An antibody Fv on a nucleotidyltransferase domain, one mutation at a time

The surface covered here is a mixed patch. Helices contribute a basic stretch, Arg36 to Lys38, and a second run from Leu88 to Lys97 that carries both Asp95 and Arg96. Beside them lie strand residues such as Glu29, Leu31 and Val100, and loops that present Phe7, Phe41 and Tyr82. A binder therefore meets charge of both signs next to greasy and aromatic side chains.

The target is a nucleotidyltransferase domain-containing protein from Desulfobotulus. All structures and effects described here were computed from modelled interfaces; none was measured in the laboratory.

Target sequence: MEGDRAFGLPDGVLAKIIEAVFACEGVRELLLFGSRAKGNFRTGSDIDLALVGEGLTLKDLNRIRVRLDDLCLPYTIDLVDYGNIQDLRVKAHIDRKGIVLASRNEKKAVPFCQ

The binder is an antibody Fv, with a heavy and a light variable domain, each numbered sequentially along its own chain.

Starting design: VH: EVKLLESGGGLVKPGGSLKLSCTASGISVNTLLMSWVRQIPEKRLEWVASIESVGNTFYPDSVAGRFTISRDNVRNILYLQMSSLRSEDTALYYCARNNIFNYWGQGTLVTVSS VL: DIVMTQAAFSNPVTLGTSASISCRSTKSLLDGQGNTVLYWYLQKPGQSPQLLIYQLSNRASGVPNRFSSSGSGTDFTLRISRVEAEDVGVYYCAQNLDDTYTFGGGTKLEIK

In the starting model, heavy Leu32 and Ser53 meet target Tyr82, heavy Glu52 pairs with target Arg96, and heavy Arg97 pairs with target Glu29. On the light chain, Tyr54 packs against target Phe7 and Ile99. Each step below mutates the working design, which changes only when a mutant is predicted to bind better.

The first step is heavy L32S/S53R. Leu32, in CDR-H1, packs on target Leu31 and Tyr82, and its backbone hydrogen-bonds to Tyr82. Ser53, in CDR-H2, hydrogen-bonds to Tyr82 and Asp95. Against the working design, the double mutant is predicted to be far weaker, and it is dropped. The model cannot place either new side chain reliably. Losing a greasy side chain and adding a bulky charged one could each hurt, and this pair cannot separate them.

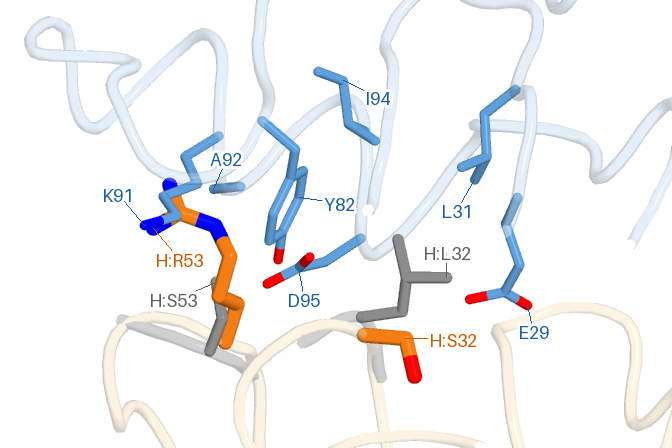
Heavy L32S/S53R laid onto the earlier design's pose, with old side chains gray, new ones orange and target residues, including Leu31, Tyr82 and Asp95, blue. In every panel, a dashed line is a polar contact in that particular model; the text goes by what most predictions agree on, which may be fewer bonds.

The second step takes position 32 alone, with heavy L32Q. The leucine's contacts are those just described. With L32Q in place, predicted binding falls sharply, and the working design stands. Again there is no reliable placement to read, but a polar side chain is probably a poor substitute for leucine beside Leu31 and the ring of Tyr82.

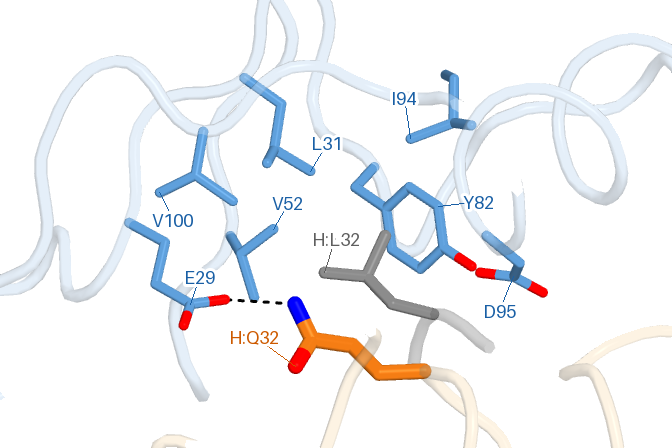
Heavy L32Q, with target Leu31, Val52 and Tyr82 among the residues drawn.

The third step is light D99S. Asp99, in CDR-L3, forms salt bridges with target Arg96 and Lys97. In the mutant, target binding is predicted to be diminished, so Asp99 stays. Ser99 only grazes Arg96, and heavy Glu52 and light Gln33 also lose some packing. The likely reason is charge: serine is neutral and cannot pair with two basic residues.

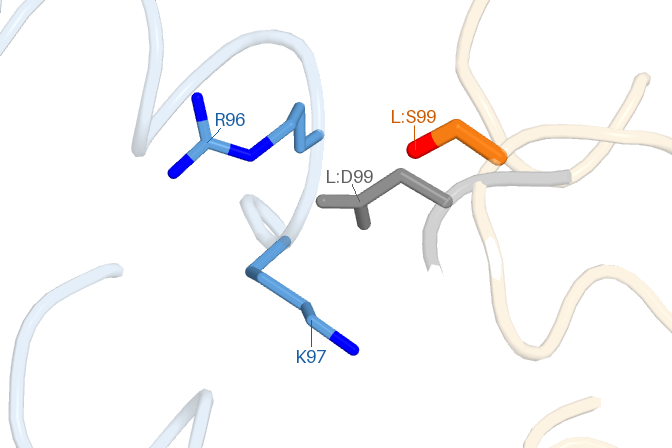
Light D99S beside target Arg96 and Lys97.

The fourth step is heavy L33Y. Leu33, in CDR-H1, packs on target Asp95. For this target the mutation is predicted to be highly unfavorable, and it is not kept. The tyrosine has no dependable modelled position; its larger size may be hard to fit here.

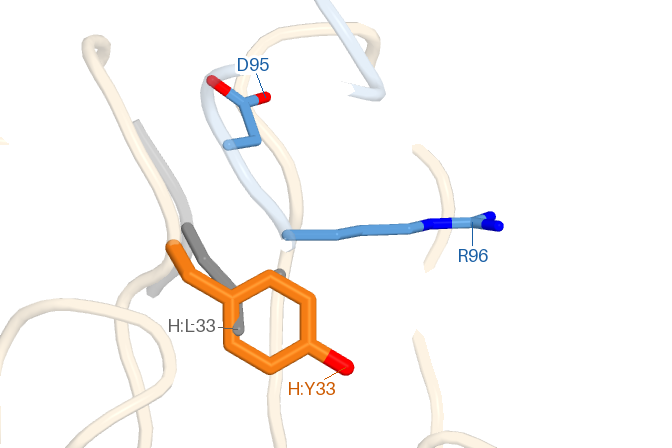
Heavy L33Y, with target Asp95 and Arg96.

The fifth step is heavy S50P, in CDR-H2, where Ser50 has no steady contact with the target. The mutant is predicted to be weaker than the working design and is set aside. Pro50 makes no steady contact either. Elsewhere, heavy Asn102 gains packing on target Val100 while light Asp99 loses packing on Arg96. Proline restricts the backbone, so the effect may be indirect.

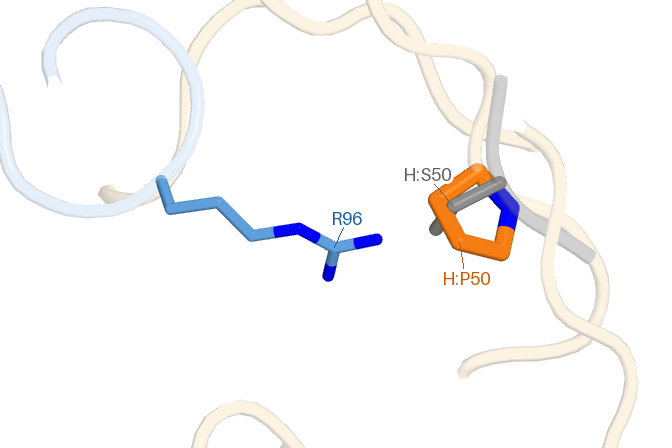
Heavy S50P, with target Arg96 as the nearby reference.

The sixth step is light Q33G. Gln33, in CDR-L1, packs on target Lys38 and Asn40. With Q33G in place, predicted binding rises, and Gly33 joins the working design. The glycine makes only slight contact with Lys38, Gly39 and Phe41, while heavy Tyr103 loses its hydrogen bond to Ser103 and light Tyr54 its packing on Ile99. The contact changes do not explain the gain.

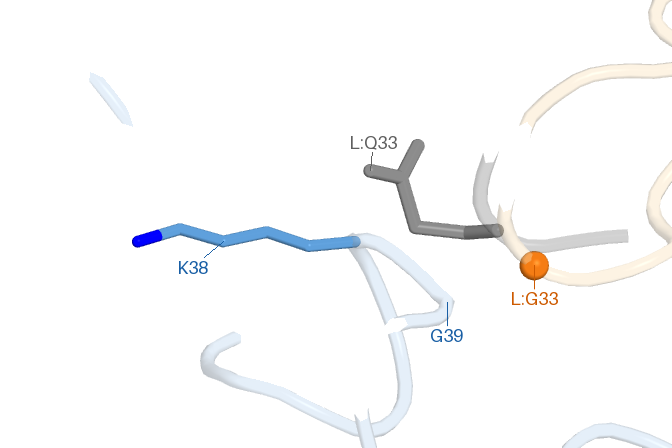
Light Q33G, the old binder laid onto the new pose, near target Lys38 and Gly39.

The seventh step is heavy L33S. In the new working design, Leu33 touches target Asp95 only lightly. In this mutant, target binding is predicted to be diminished, and leucine remains. Ser33 touches Asp95 just as lightly, but losses appear around it: heavy Gly26 no longer hydrogen-bonds to Arg28, Glu52 no longer packs on Ala92, and Asn99 drops its bond to the backbone of Asp95. Why a small local change spreads this way is not clear from the contacts.

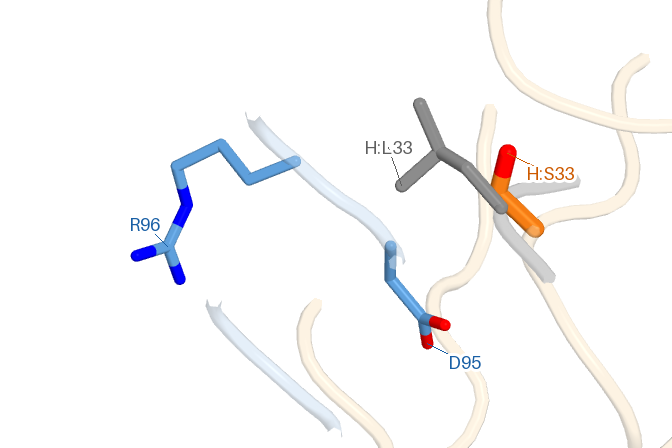
Heavy L33S, with target Asp95 and Arg96.

The eighth step is heavy L32S/N98T. Leu32 now packs on target Leu31, Val52 and Tyr82 and keeps its backbone hydrogen bond to Tyr82; Asn98, in CDR-H3, lightly touches Glu29 and Val100. For the target, the pair is predicted to be strongly unfavorable, and neither mutation is carried forward. No reliable placement emerges. Loss of leucine's greasy surface is a plausible contributor, but the share due to N98T is unknown.

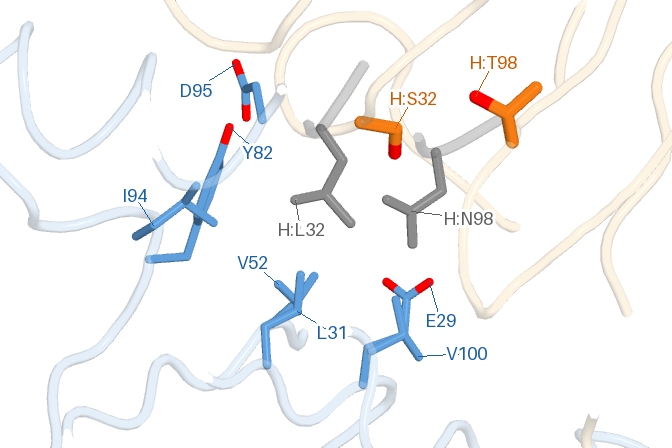
Heavy L32S/N98T laid onto the earlier design's pose, with target Glu29, Leu31, Val52 and Tyr82 among the residues drawn.

The ninth step retries heavy L33Y, now in the design carrying light Gly33. Leu33 still makes only light contact with Asp95. The mutant is predicted to be weaker than the working design, which is unchanged. This time Tyr33 is placed, packing on Asp95, and light Arg59 gains a salt bridge with target Asp4. Against that, heavy Glu52 loses packing on Ala92 and light Tyr54 a hydrogen bond to the backbone of Val100. The contacts do not settle why the balance is negative.

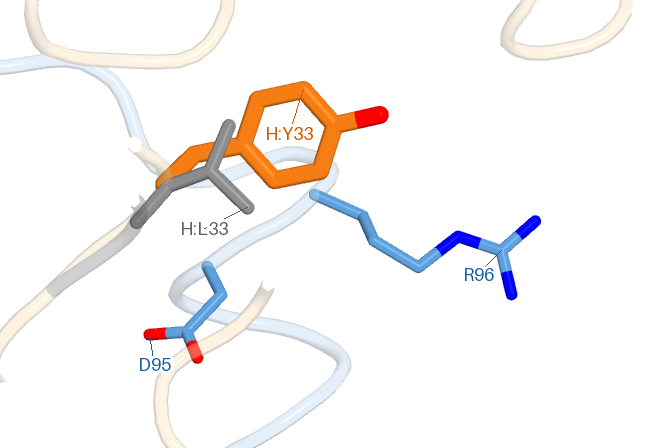
Heavy L33Y in the design with light Gly33, near target Asp95 and Arg96.

The tenth step is light N58F. Asn58, in CDR-L2, has no steady target contact. With N58F in place, predicted binding stays level, so asparagine is retained. Phe58 does pack on target Ala6, Phe7 and Leu14, as suits an aromatic side chain, yet the model shows no net benefit, and the contacts do not reveal what offsets it.

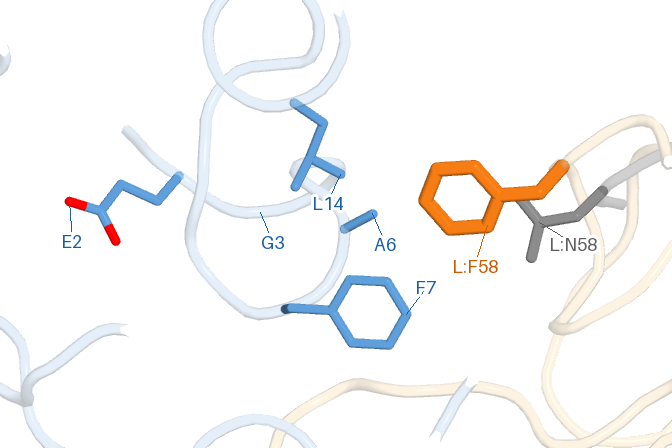
Light N58F, with target Ala6, Phe7 and Leu14 among the residues drawn.

The eleventh step is light D31E. Asp31, in CDR-L1, makes no steady contact with the target. In the mutant, target binding is predicted to be enhanced, and Glu31 enters the working design. It lightly touches target Lys97, and nearby light residues gain contacts: Gly33 with the backbone of Phe7, Asn35 with Ile99, and Asp99 with Arg96. Glutamate is longer and keeps the negative charge, which probably helps it approach the lysine.

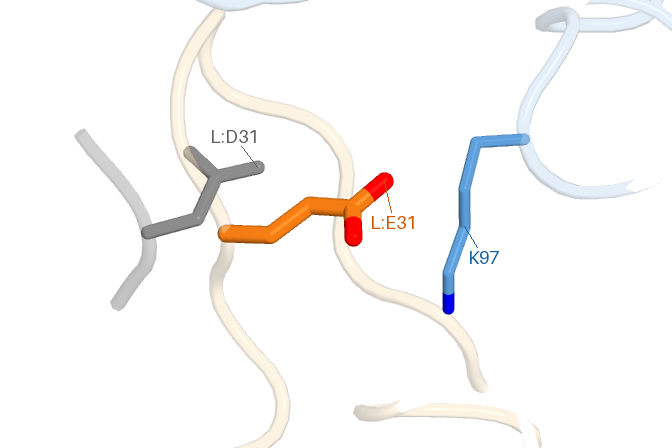
Light D31E beside target Lys97.

The twelfth step is heavy N98Y/N102H, both in CDR-H3, where each asparagine hydrogen-bonds to target Glu29. For the target, the pair is predicted to be very unfavorable, and both asparagines stay. Yet Tyr98 packs on Leu31, Asp95, Gly98 and Val100 and hydrogen-bonds to the backbone of Ile94, while His102 keeps the bond to Glu29 and packs on Val100. More contacts do not mean better predicted binding, and these do not explain the loss.

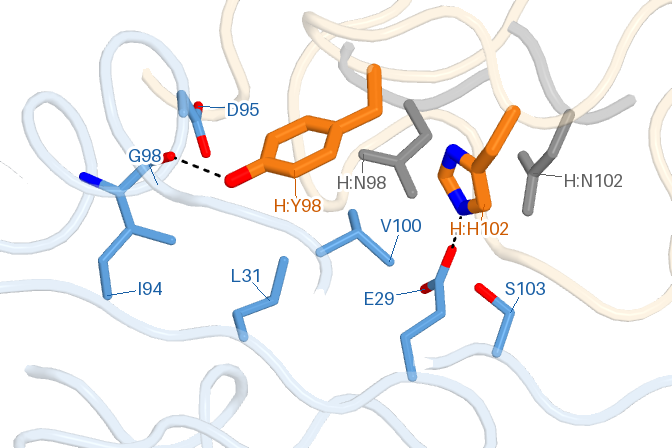
Heavy N98Y/N102H, with target Glu29, Leu31, Ile94 and Val100 among the residues drawn.

The thirteenth step joins heavy E52D with light G34L. Glu52 packs on target Ala92, Asp95 and Arg96; Gly34, in CDR-L1, has no steady contact. The double mutant is predicted to be stronger than the working design, and both mutations are adopted. The binder shifts on the surface. Asp52 forms a salt bridge with Arg96, though it also sits near the like charge of Asp95. Leu34 packs on Gly39 and Phe41, and light Asn35 now hydrogen-bonds to the backbone of Arg36 and Ala37. Leucine's greasy contact with Phe41 may help, but the two mutations cannot be credited separately.

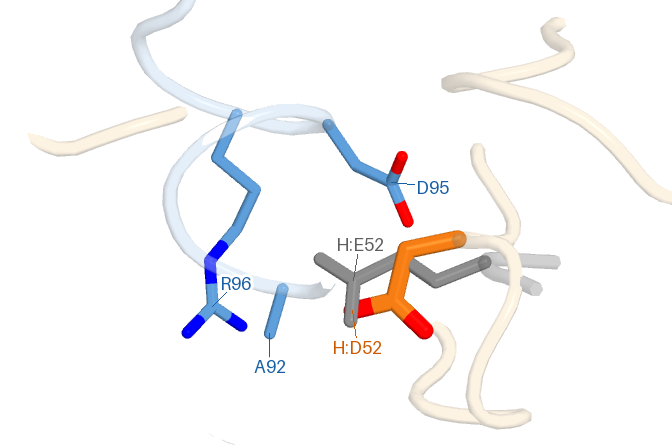
Heavy E52D, from the paired mutant with light G34L, near target Ala92, Asp95 and Arg96.

The fourteenth step is light N58M. In the shifted pose, Asn58 packs on target Phe7. With N58M in place, predicted binding rises, and Met58 is kept. It also packs on Phe7, while light Tyr54 gains packing on Val100. A flexible, greasy side chain probably suits the phenylalanine better than a polar one.

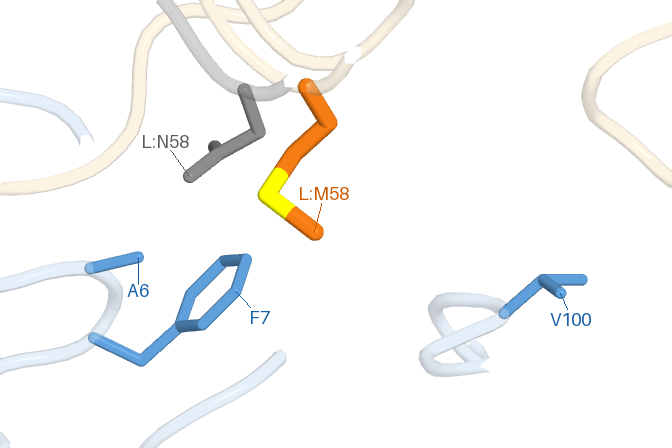
Light N58M, with target Ala6, Phe7 and Val100.

The fifteenth step is heavy L32I. Leu32 packs on target Leu31 and Tyr82, with its backbone hydrogen bond to Tyr82. In the mutant, target binding is predicted to be greatly diminished, and leucine stays. Ile32 only grazes Tyr82 and Asp95. Since isoleucine is just as greasy, the difference probably lies in its shape, which is branched closer to the backbone.

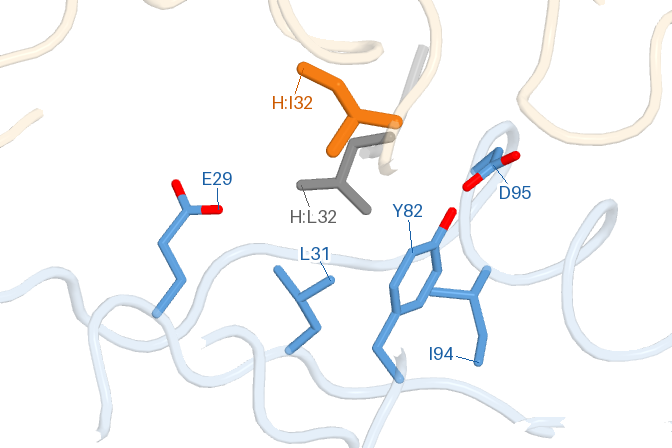
Heavy L32I, with target Leu31, Tyr82 and Asp95 among the residues drawn.

The best design overall is therefore the one reached at the fourteenth step, carrying heavy E52D and light D31E, Q33G, G34L and N58M. It is predicted to bind far more strongly than the start.

Final design: VH: EVKLLESGGGLVKPGGSLKLSCTASGISVNTLLMSWVRQIPEKRLEWVASIDSVGNTFYPDSVAGRFTISRDNVRNILYLQMSSLRSEDTALYYCARNNIFNYWGQGTLVTVSS VL: DIVMTQAAFSNPVTLGTSASISCRSTKSLLEGGLNTVLYWYLQKPGQSPQLLIYQLSMRASGVPNRFSSSGSGTDFTLRISRVEAEDVGVYYCAQNLDDTYTFGGGTKLEIK

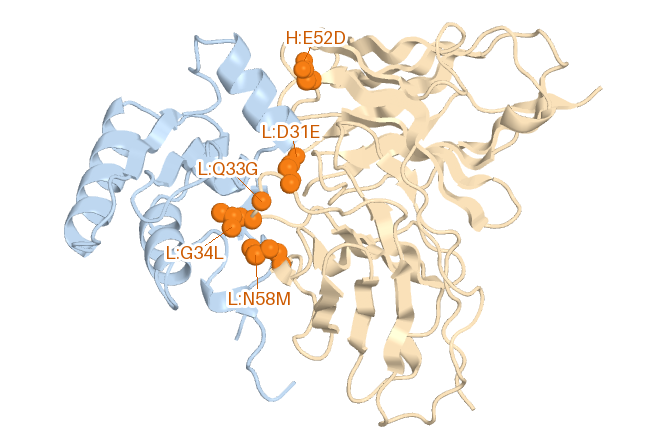
The whole final complex, target pale blue and binder pale orange, with side chains that differ from the start as orange spheres.

What does this target want from a binder? On the heavy chain, the predictions favor leucine at position 32, against Leu31 and Tyr82: glutamine and isoleucine alone each cost a great deal, and serine fails in both pairs tested. Leucine is also preferred at 33, where serine and tyrosine both lose. An acid at 52 can pair with Arg96, though the preference for aspartate over glutamate was tested only alongside light G34L. Proline at 50 is best avoided, as is the combined replacement of Asn98 and Asn102.

On the light chain, the basic pair Arg96 and Lys97 calls for acids: aspartate at 99, and glutamate at 31, which in the final model forms a salt bridge with Lys97. Glycine is favored over glutamine at 33, for reasons the contacts leave open. Leucine at 34 meets Gly39 and Phe41, its own contribution still unproven. At 58, near Phe7, methionine is favored over asparagine, whereas phenylalanine, tried in an earlier working design, brought no gain. The broad lesson is to match charge and greasiness to the local surface, and not to judge a mutation by its number of contacts.